Side-chain substitutions in a minibinder against a deazaflavin-dependent nitroreductase

Our target was a deazaflavin-dependent nitroreductase family protein from Mycobacteriales.

Target sequence: MTDIDPDFDKSELVADTAALDDFNRNVVAEFRANGGKVGGPFEGGTLLLLHTTGAKSGQPRLSPLAYLDVDGKILIVGSYAGAPKDPAWVHNLRANPKARIEVGTDAYDVTARELPADERDATYPKIVERAPVFAEYQAKTTRAIPLFELVRA

Starting minibinder sequence: MSAKEQFFDALYKVLKRELPDYPESLVKDLIREFKKVHDKNRGKPSNDLFYLGRKKAKEVLKRRGYDSKEVFDTVELVLHIFLLEI

Backbone model:
Amino acid sequence: MTDIDPDFDKSELVADTAALDDFNRNVVAEFRANGGKVGGPFEGGTLLLLHTTGAKSGQPRLSPLAYLDVDGKILIVGSYAGAPKDPAWVHNLRANPKARIEVGTDAYDVTARELPADERDATYPKIVERAPVFAEYQAKTTRAIPLFELVRA
Amino acid sequence: MSAKEQFFDALYKVLKRELPDYPESLVKDLIREFKKVHDKNRGKPSNDLFYLGRKKAKEVLKRRGYDSKEVFDTVELVLHIFLLEI
């Protein structure tokens, strides 16, 4: 089933490179071969594969992403290292919140729920407690860094 | 090639391309120190490794005399992409 994988989203903040795409392809292959586990820096097991619909193209997109488990919810954070714009997958989910994830040995459809402002503001400190660098990211930009919950459909 | 080797080989290639006006030895030093962070922190989540790697990058850049905001932001962004938004 990997013969027809979607293209990866292109980074707008880094020159697109074959090395990055080749690396992403290897990560996806290892993820699927090993029950959602990828070695090296990913040994901690916090990776999922996010399948979205490209906001402009309408084409399927694949994004290997780190996620956080907060109170039993799968959250993904659109911090983009504090850059002044959102990563492509945020735009994709806003245009079409129906997505699919692969996590561990599971694969299922989700609805990506963008947390409303009051819930986002209440949740972000919990993320900072886990990873203080997210406070620095928020301080680098005036955009409210979006949080998405991936809710099983 | 191991998942560790694949990660750091790709990270080196991308960093070198994003820092074309800087010595290759600076990129090699960054990679060497990121490998040490990884080796000392096996099994930690990618968010933790990113935080630790970012701290180490500041130390390396300052030690080498390349601690401009532009260089640090470039290194931080590439590391973020590789660990969190690959």
């Amino acid at each position: 089933m990997t013969d027809i994988d979607p293209d990866f989203d292109k980074s707008e903040l880094v020159a697109d490179t074959a090395a990055l795409d080749d690396f992403n392809r290897n990560v996806v292959a290892e993820f699927r071969a090993n029950g959602g586990k990828v070695g090296g820096p990913f040994e901690g097991g916090t990776l999922l594969l996010l399948h979205t619909t490209g906001a402009k193209s309408g084409q399927p997109r694949l994004s290997p992403l780190a996620y956080l488990d907060v109170d039993g919810k799968i959250l993904i954070v659109g911090s983009y290292a504090g850059a002044p714009k959102d990563p492509a997958w945020v735009h994709n989910l806003r245009a079409n919140p129906k997505a699919r994830i692969e996590v561990g040995t599971d694969a299922y459809d989700v609805t990506a729920r963008e947390l409303p402002a009051d819930e986002r503001d209440a949740t972000y400190p919990k993320i900072v407690e886990r990873a203080p660098v997210f406070a620095e990211y928020q301080a680098k930009t005036t955009r409210a860094i979006p949080l998405f919950e991936l809710v099983r459909a | 090639m191991s998942a560790k080797e694949q990660f750091f080989d790709a990270l080196y290639k991308v960093l070198k391309r994003e820092l074309p006006d800087y010595p290759e030895s600076l990129v090699k030093d960054l990679i060497r120190e990121f490998k040490k962070v990884h080796d000392k922190n096996r099994g930690k989540p990618s968010n933790d490794l990113f935080y630790l790697g970012r701290k180490k990058a500041k130390e390396v850049l300052k030690r080498r005399g390349y601690d401009s905001k532009e260089v640090f932001d470039t290194v931080e962004l590439v590391l973020h992409i590789f660990l969190l938004e690959i």

The structures and binding outcomes here were all predicted by a computer model, and none was measured.

The first step tried A3N with I86M, and modelled binding held steady. The binder's Ala3 had touched only the target's Gly39, whereas asparagine hydrogen-bonded to that residue's backbone and to Glu30. At the binder's other end, Met86 kept isoleucine's backbone hydrogen bonds and its nonpolar target neighbours, Phe23, Val27, Phe42, Leu47 and Pro64. The starting design remained the parent, meaning the best design so far, on which the next variant was built.

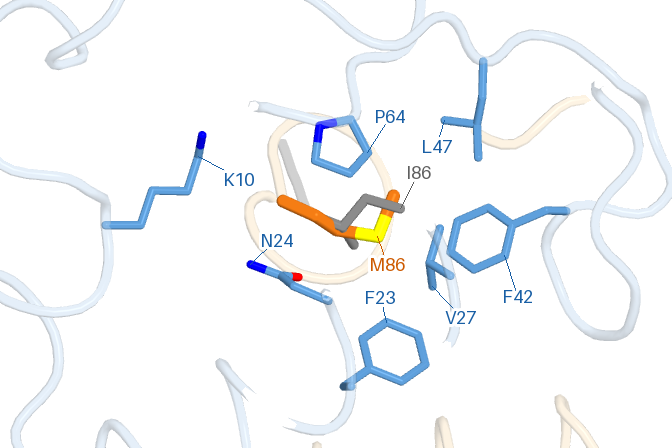
I86M near Phe23, Val27 and Phe42, with the old side chain in gray, the new one in orange and target residues in blue. In every panel, a dashed line is a polar contact in that particular model; the text counts only contacts that most of the models share.

For A3N alone, the predicted outcome was no change in affinity. Asn3 again added a hydrogen bond to the target's Glu30 while staying against Gly39. Polar groups give up bonds to water when they pair, which may explain why the new bond brought no net benefit.

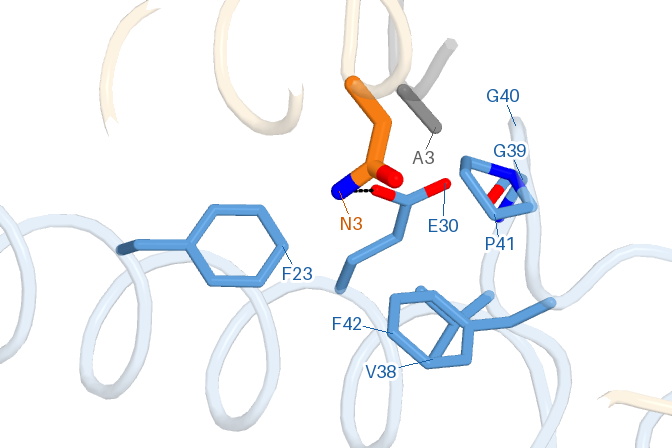
A3N with the target's Glu30, Val38 and Gly39.

The variant with F8M and D73A was expected to bind as well as the parent. The binder's Phe8 had rested on the target's Pro41, and its Asp73 had formed a salt bridge with Lys140. Neither replacement held a steady contact. Those interactions may have been dispensable, or offset by new ones, such as the binder's Leu83 meeting Pro41. The pair was not kept.

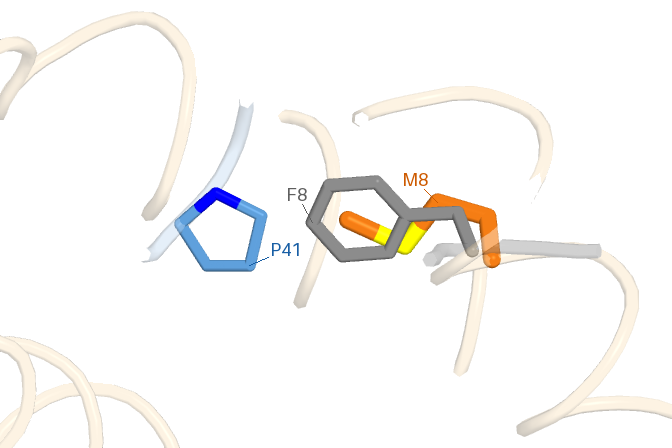
F8M with the target's Pro41.

It seemed from the model that L77W left affinity where it was. In the binder's fourth helix, Leu77 had leaned on the target's Leu13, while the larger tryptophan lay against Tyr80 and Ala83 instead. This looked like an even trade of nonpolar contacts, and leucine stayed.

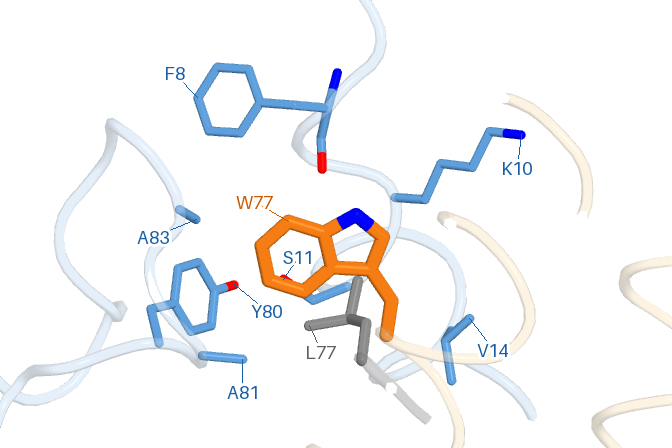
L77W with target residues including Tyr80, Ala81 and Ala83.

From what the model said, R42D with E85H likely diminished binding. The binder's Arg42 had made a salt bridge with the target's Glu43, and aspartate turned that attraction into a meeting of negative charges. Near the binder's tail, His85 kept glutamate's contact with the target's Leu65 but lost Pro87. Repulsion was a plausible cause, though the two substitutions were never separated, and both were discarded.

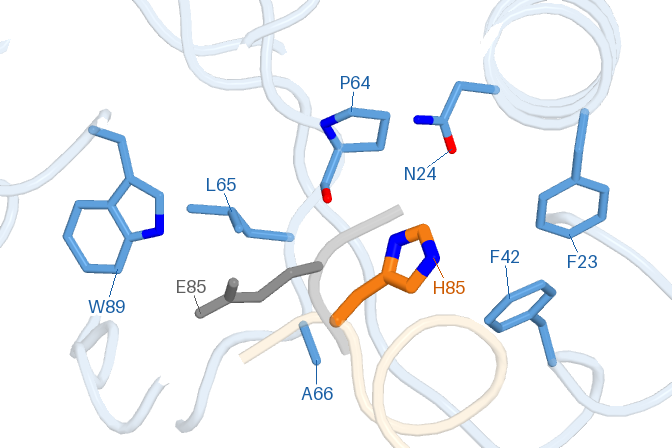
E85H with the target's Pro64, Leu65 and Trp89.

Carrying A3Y and F7W, the modelled complex appeared less stable than the parent's. Tyr3 extended beyond alanine's contact with Gly39 to the target's Asn26, Val27, Glu30 and Val38. Trp7 met the same target residues as phenylalanine had, Phe23, Pro41 and Phe42, while the binder's Gln6 lost touch with Asn26. The contacts did not readily explain the decline. Perhaps one of the bulky rings fitted poorly, and neither went forward.

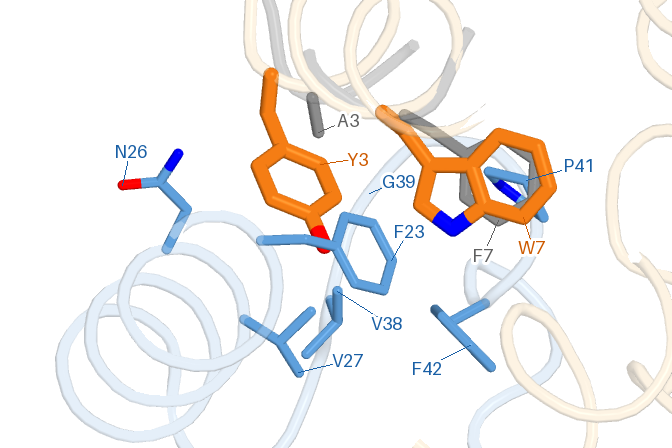
A3Y and F7W with the target's Phe23, Val27, Pro41 and Phe42.

The next step tried N47F, and binding rose according to the model. Asn47, in the binder's third helix, had touched only the target's Ala131. Phenylalanine kept that contact and also reached Ala66, Tyr67, Leu68 and Phe134. This largely nonpolar patch probably suited an aromatic ring, which could shield it from water better than a short polar amide could. The Phe47 design became the parent.

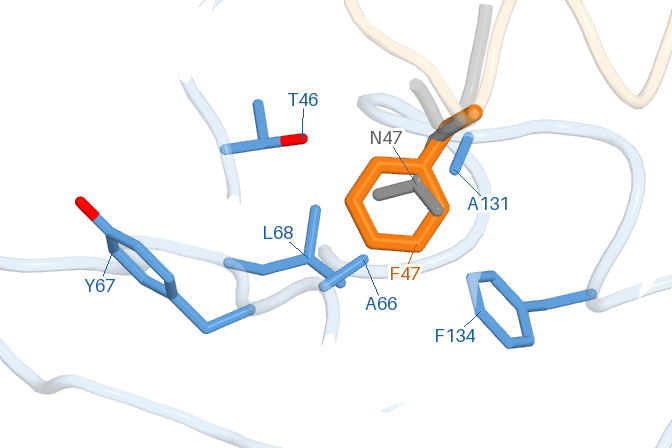
N47F with the target's Ala66, Tyr67, Leu68, Ala131 and Phe134.

For H38M, the prediction was unchanged affinity. His38, in the binder's second helix, had lain against Gly40 and Pro41 in a target loop. Methionine held on to Pro41 alone, which suggested that the histidine ring itself was not essential. The parent kept its histidine.

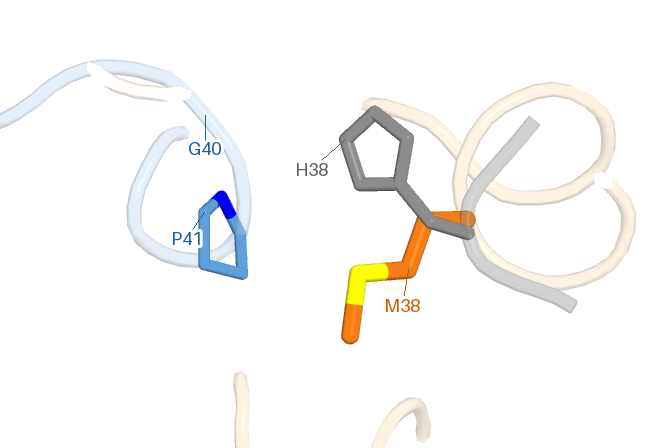
H38M with the target's Gly40 and Pro41.

The H38A variant was expected to bind less tightly than the parent. Alanine made no lasting contact with either Gly40 or Pro41 of the target. Set beside the methionine result, this implied that the position needed a side chain long enough to reach the proline. Alanine was dropped.

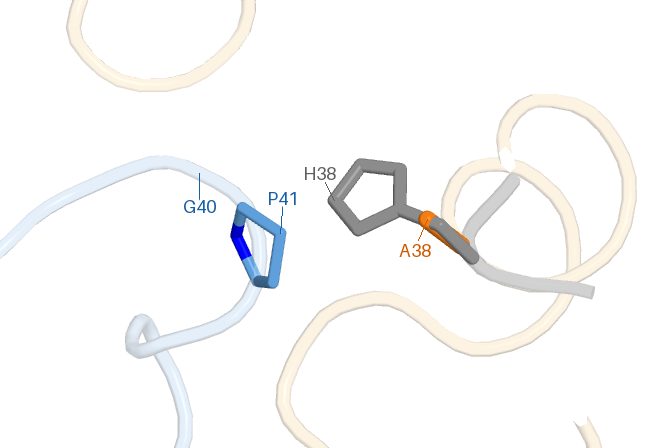
H38A with the target's Gly40 and Pro41.

It seemed that Y51I with E85Y left predicted affinity lower. The binder's Tyr51 had covered the target's Pro132 and Val133, but isoleucine only grazed Pro132. At binder position 85, tyrosine touched the target's Pro64 and Leu65 but lacked the hydrogen bonds that Glu85 had made to Trp89 and, through its backbone, to Lys10. The binder's Asp73 also lost its salt bridge. Either substitution could have been responsible, and the parent stood.

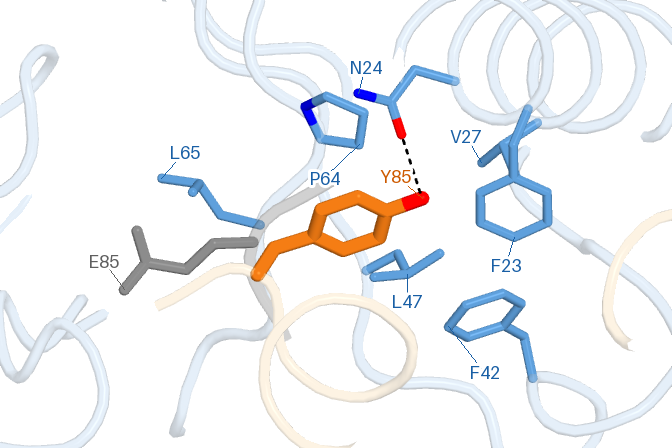
E85Y with target residues including Pro64 and Leu65.

By the model's account, V14I with I86T likely weakened binding. The binder's Val14 had only brushed the target, and isoleucine settled against the target's own Val14 and Thr17. Thr86 kept backbone hydrogen bonds to the target's Asn24 and Pro64, but of isoleucine's nonpolar contacts only Phe23 survived. A small polar side chain probably filled that hydrophobic site poorly, although its effect was not isolated. Neither substitution was retained.

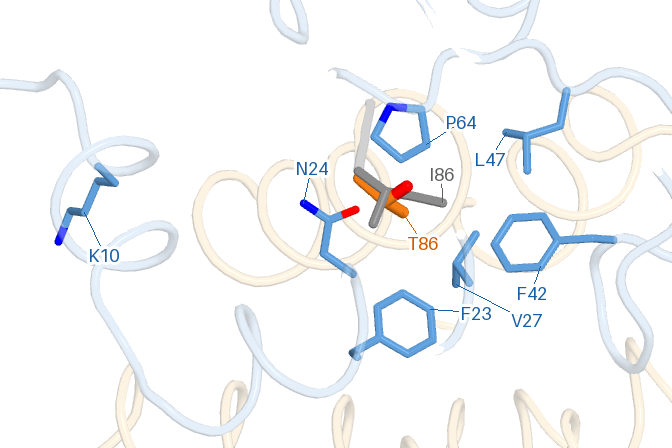
I86T with the target's Phe23, Val27, Phe42, Leu47 and Pro64.

With L84F, the computed complex appeared as stable as the parent's. Both residues sat against the target's Ala66 and made a backbone-to-backbone hydrogen bond with it, an interaction that calls for no particular side chain. Elsewhere, contacts were gained with the target's Tyr80 and lost around the binder's Phe47 and Ile86, perhaps cancelling out. Leucine stayed.

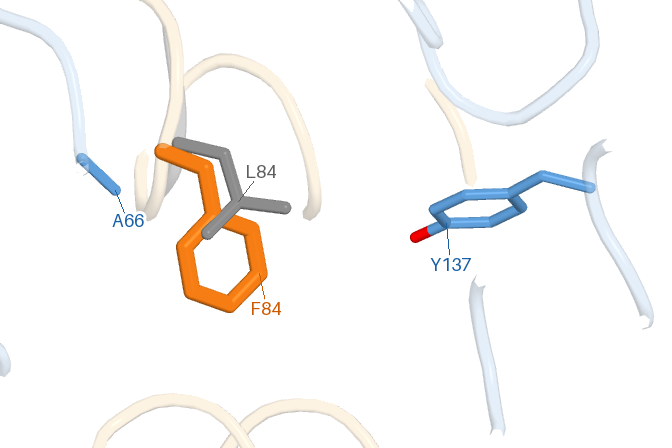
L84F with the target's Ala66 and Tyr137.

Another step tried L49F with H80R, and modelled binding dropped. The binder's Phe49 touched the target's Pro41 just as leucine had. Its His80 had nestled among the target's Tyr80, Ala81 and Tyr137, hydrogen-bonding to Tyr137, whereas arginine met only Tyr80 and Ala83. The target's Lys140 also lost its salt bridge to the binder's Asp73 and lay near the positive Arg54. These changes made arginine the likelier cause without excluding Phe49, and both were set aside.

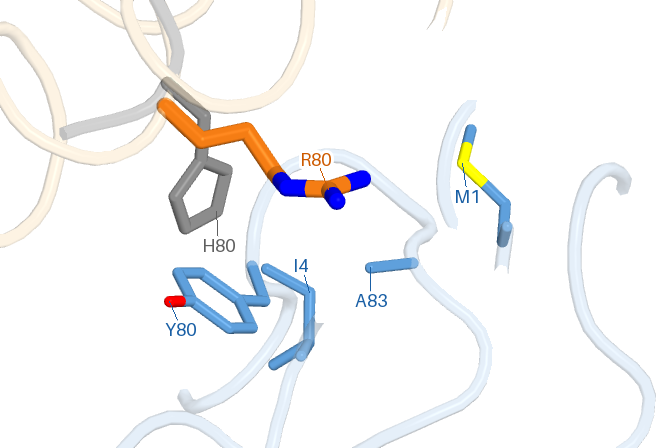
H80R, with the old binder laid onto the new pose, and the target's Tyr80 and Ala83.

For A3M with I86L, the predicted outcome was a gain of affinity. Where the binder's Ala3 had reached only Gly39, methionine also spread across the target's Phe23, Val27, Glu30, Val38 and Phe42. Leu86 preserved most of isoleucine's interactions, though it lost some, including the contact with the target's Leu47. A flexible, nonpolar chain at position 3 offered a natural explanation, but the gain belonged to the pair. Both joined Phe47 in the new parent.

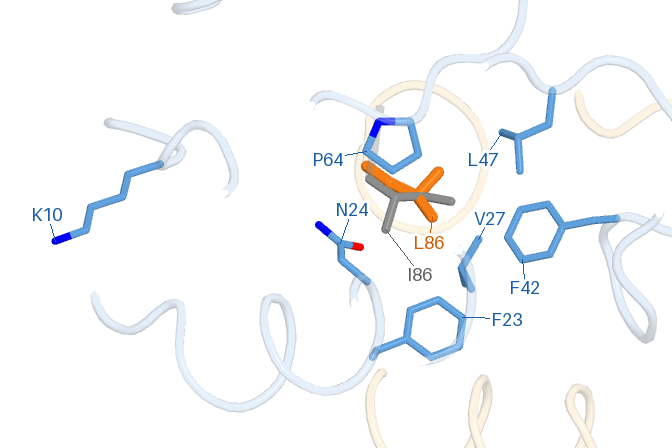
I86L with the target's Phe23, Val27, Phe42, Leu47 and Pro64.

The M3H variant was predicted to bind less tightly than this parent. Histidine hydrogen-bonded to the target's Glu30 and still touched Gly39, but gave up Phe23, Val27, Val38 and Phe42. Recall that asparagine had made a bond to Glu30 without improving on alanine. Covering the nonpolar patch apparently mattered more than pairing with the glutamate, and Met3 stayed.

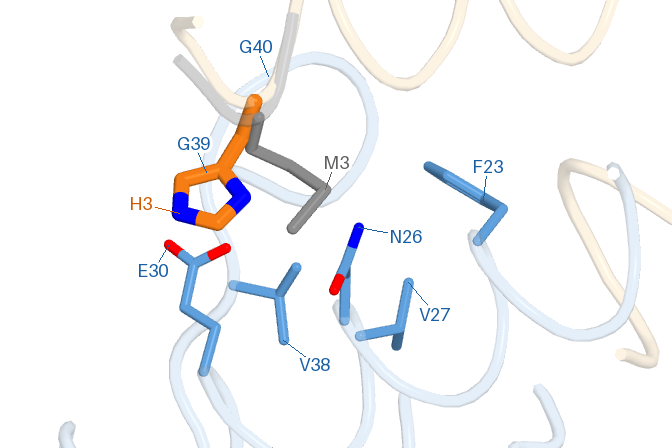
M3H with the target's Phe23, Val27, Glu30, Val38 and Gly39.

It seemed that H38Y with L84F left computed affinity where it was. Like histidine, Tyr38 lay against the target's Gly40 and Pro41, in keeping with the idea that this position needed reach. Phe84 again preserved leucine's backbone bond to the target's Ala66, and again the binder's Phe47 lost contact with that residue. The parent was unchanged.

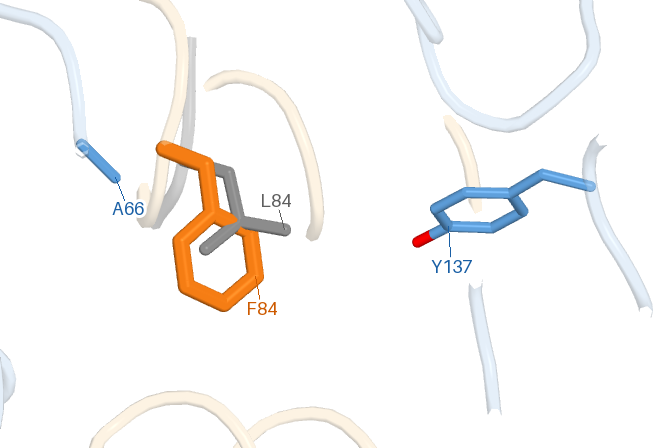
L84F with the target's Ala66 and Tyr137.

The best design overall carried A3M, N47F and I86L. It ranked far above the start in predicted binding, and its interface was modelled with confidence.

Final sequence: MSMKEQFFDALYKVLKRELPDYPESLVKDLIREFKKVHDKNRGKPSFDLFYLGRKKAKEVLKRRGYDSKEVFDTVELVLHIFLLEL

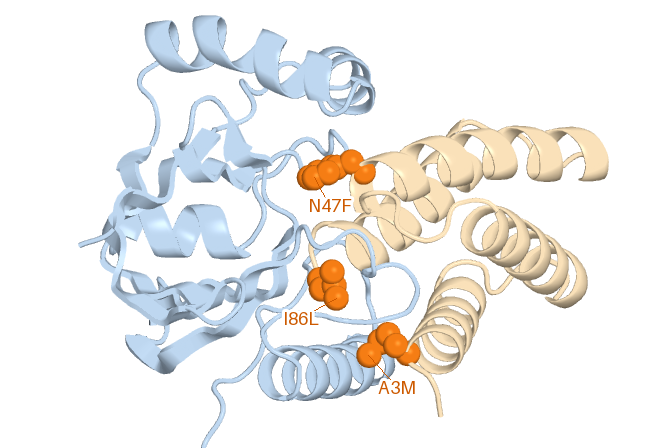
The whole final complex, with the target in pale blue, the binder in pale orange and the side chains that differ from the start as orange spheres.

So what did this target want from a binder? Above all, the predictions favored nonpolar side chains that reached its hydrophobic patches. That meant phenylalanine at binder position 47, against the target's Leu68, Ala131 and Phe134, and methionine at position 3, against Phe23, Val27 and Phe42. Position 86 shared the latter patch, and isoleucine, methionine and leucine all appeared acceptable there. Position 38 needed enough length to meet the target's Pro41, which histidine, methionine and tyrosine each supplied.

Around these, the favored design kept backbone hydrogen bonds from binder positions 84 and 86 to the target's Ala66 and Pro64. It also paired the binder's Arg42, His80 and Glu85 with the target's Glu43, Tyr137 and Trp89, respectively, although the evidence for their importance came only from double substitutions.

The predictions argued directly against alanine at position 38 and against trading Met3 for histidine. Less certainly, they disfavored a negative charge beside the target's Glu43, a small polar residue at binder position 86, and larger rings at positions 3 and 7 together. An extra hydrogen bond or a bigger side chain was not enough by itself, and the predicted gains came in variants that covered more nonpolar surface while keeping most of the existing interface.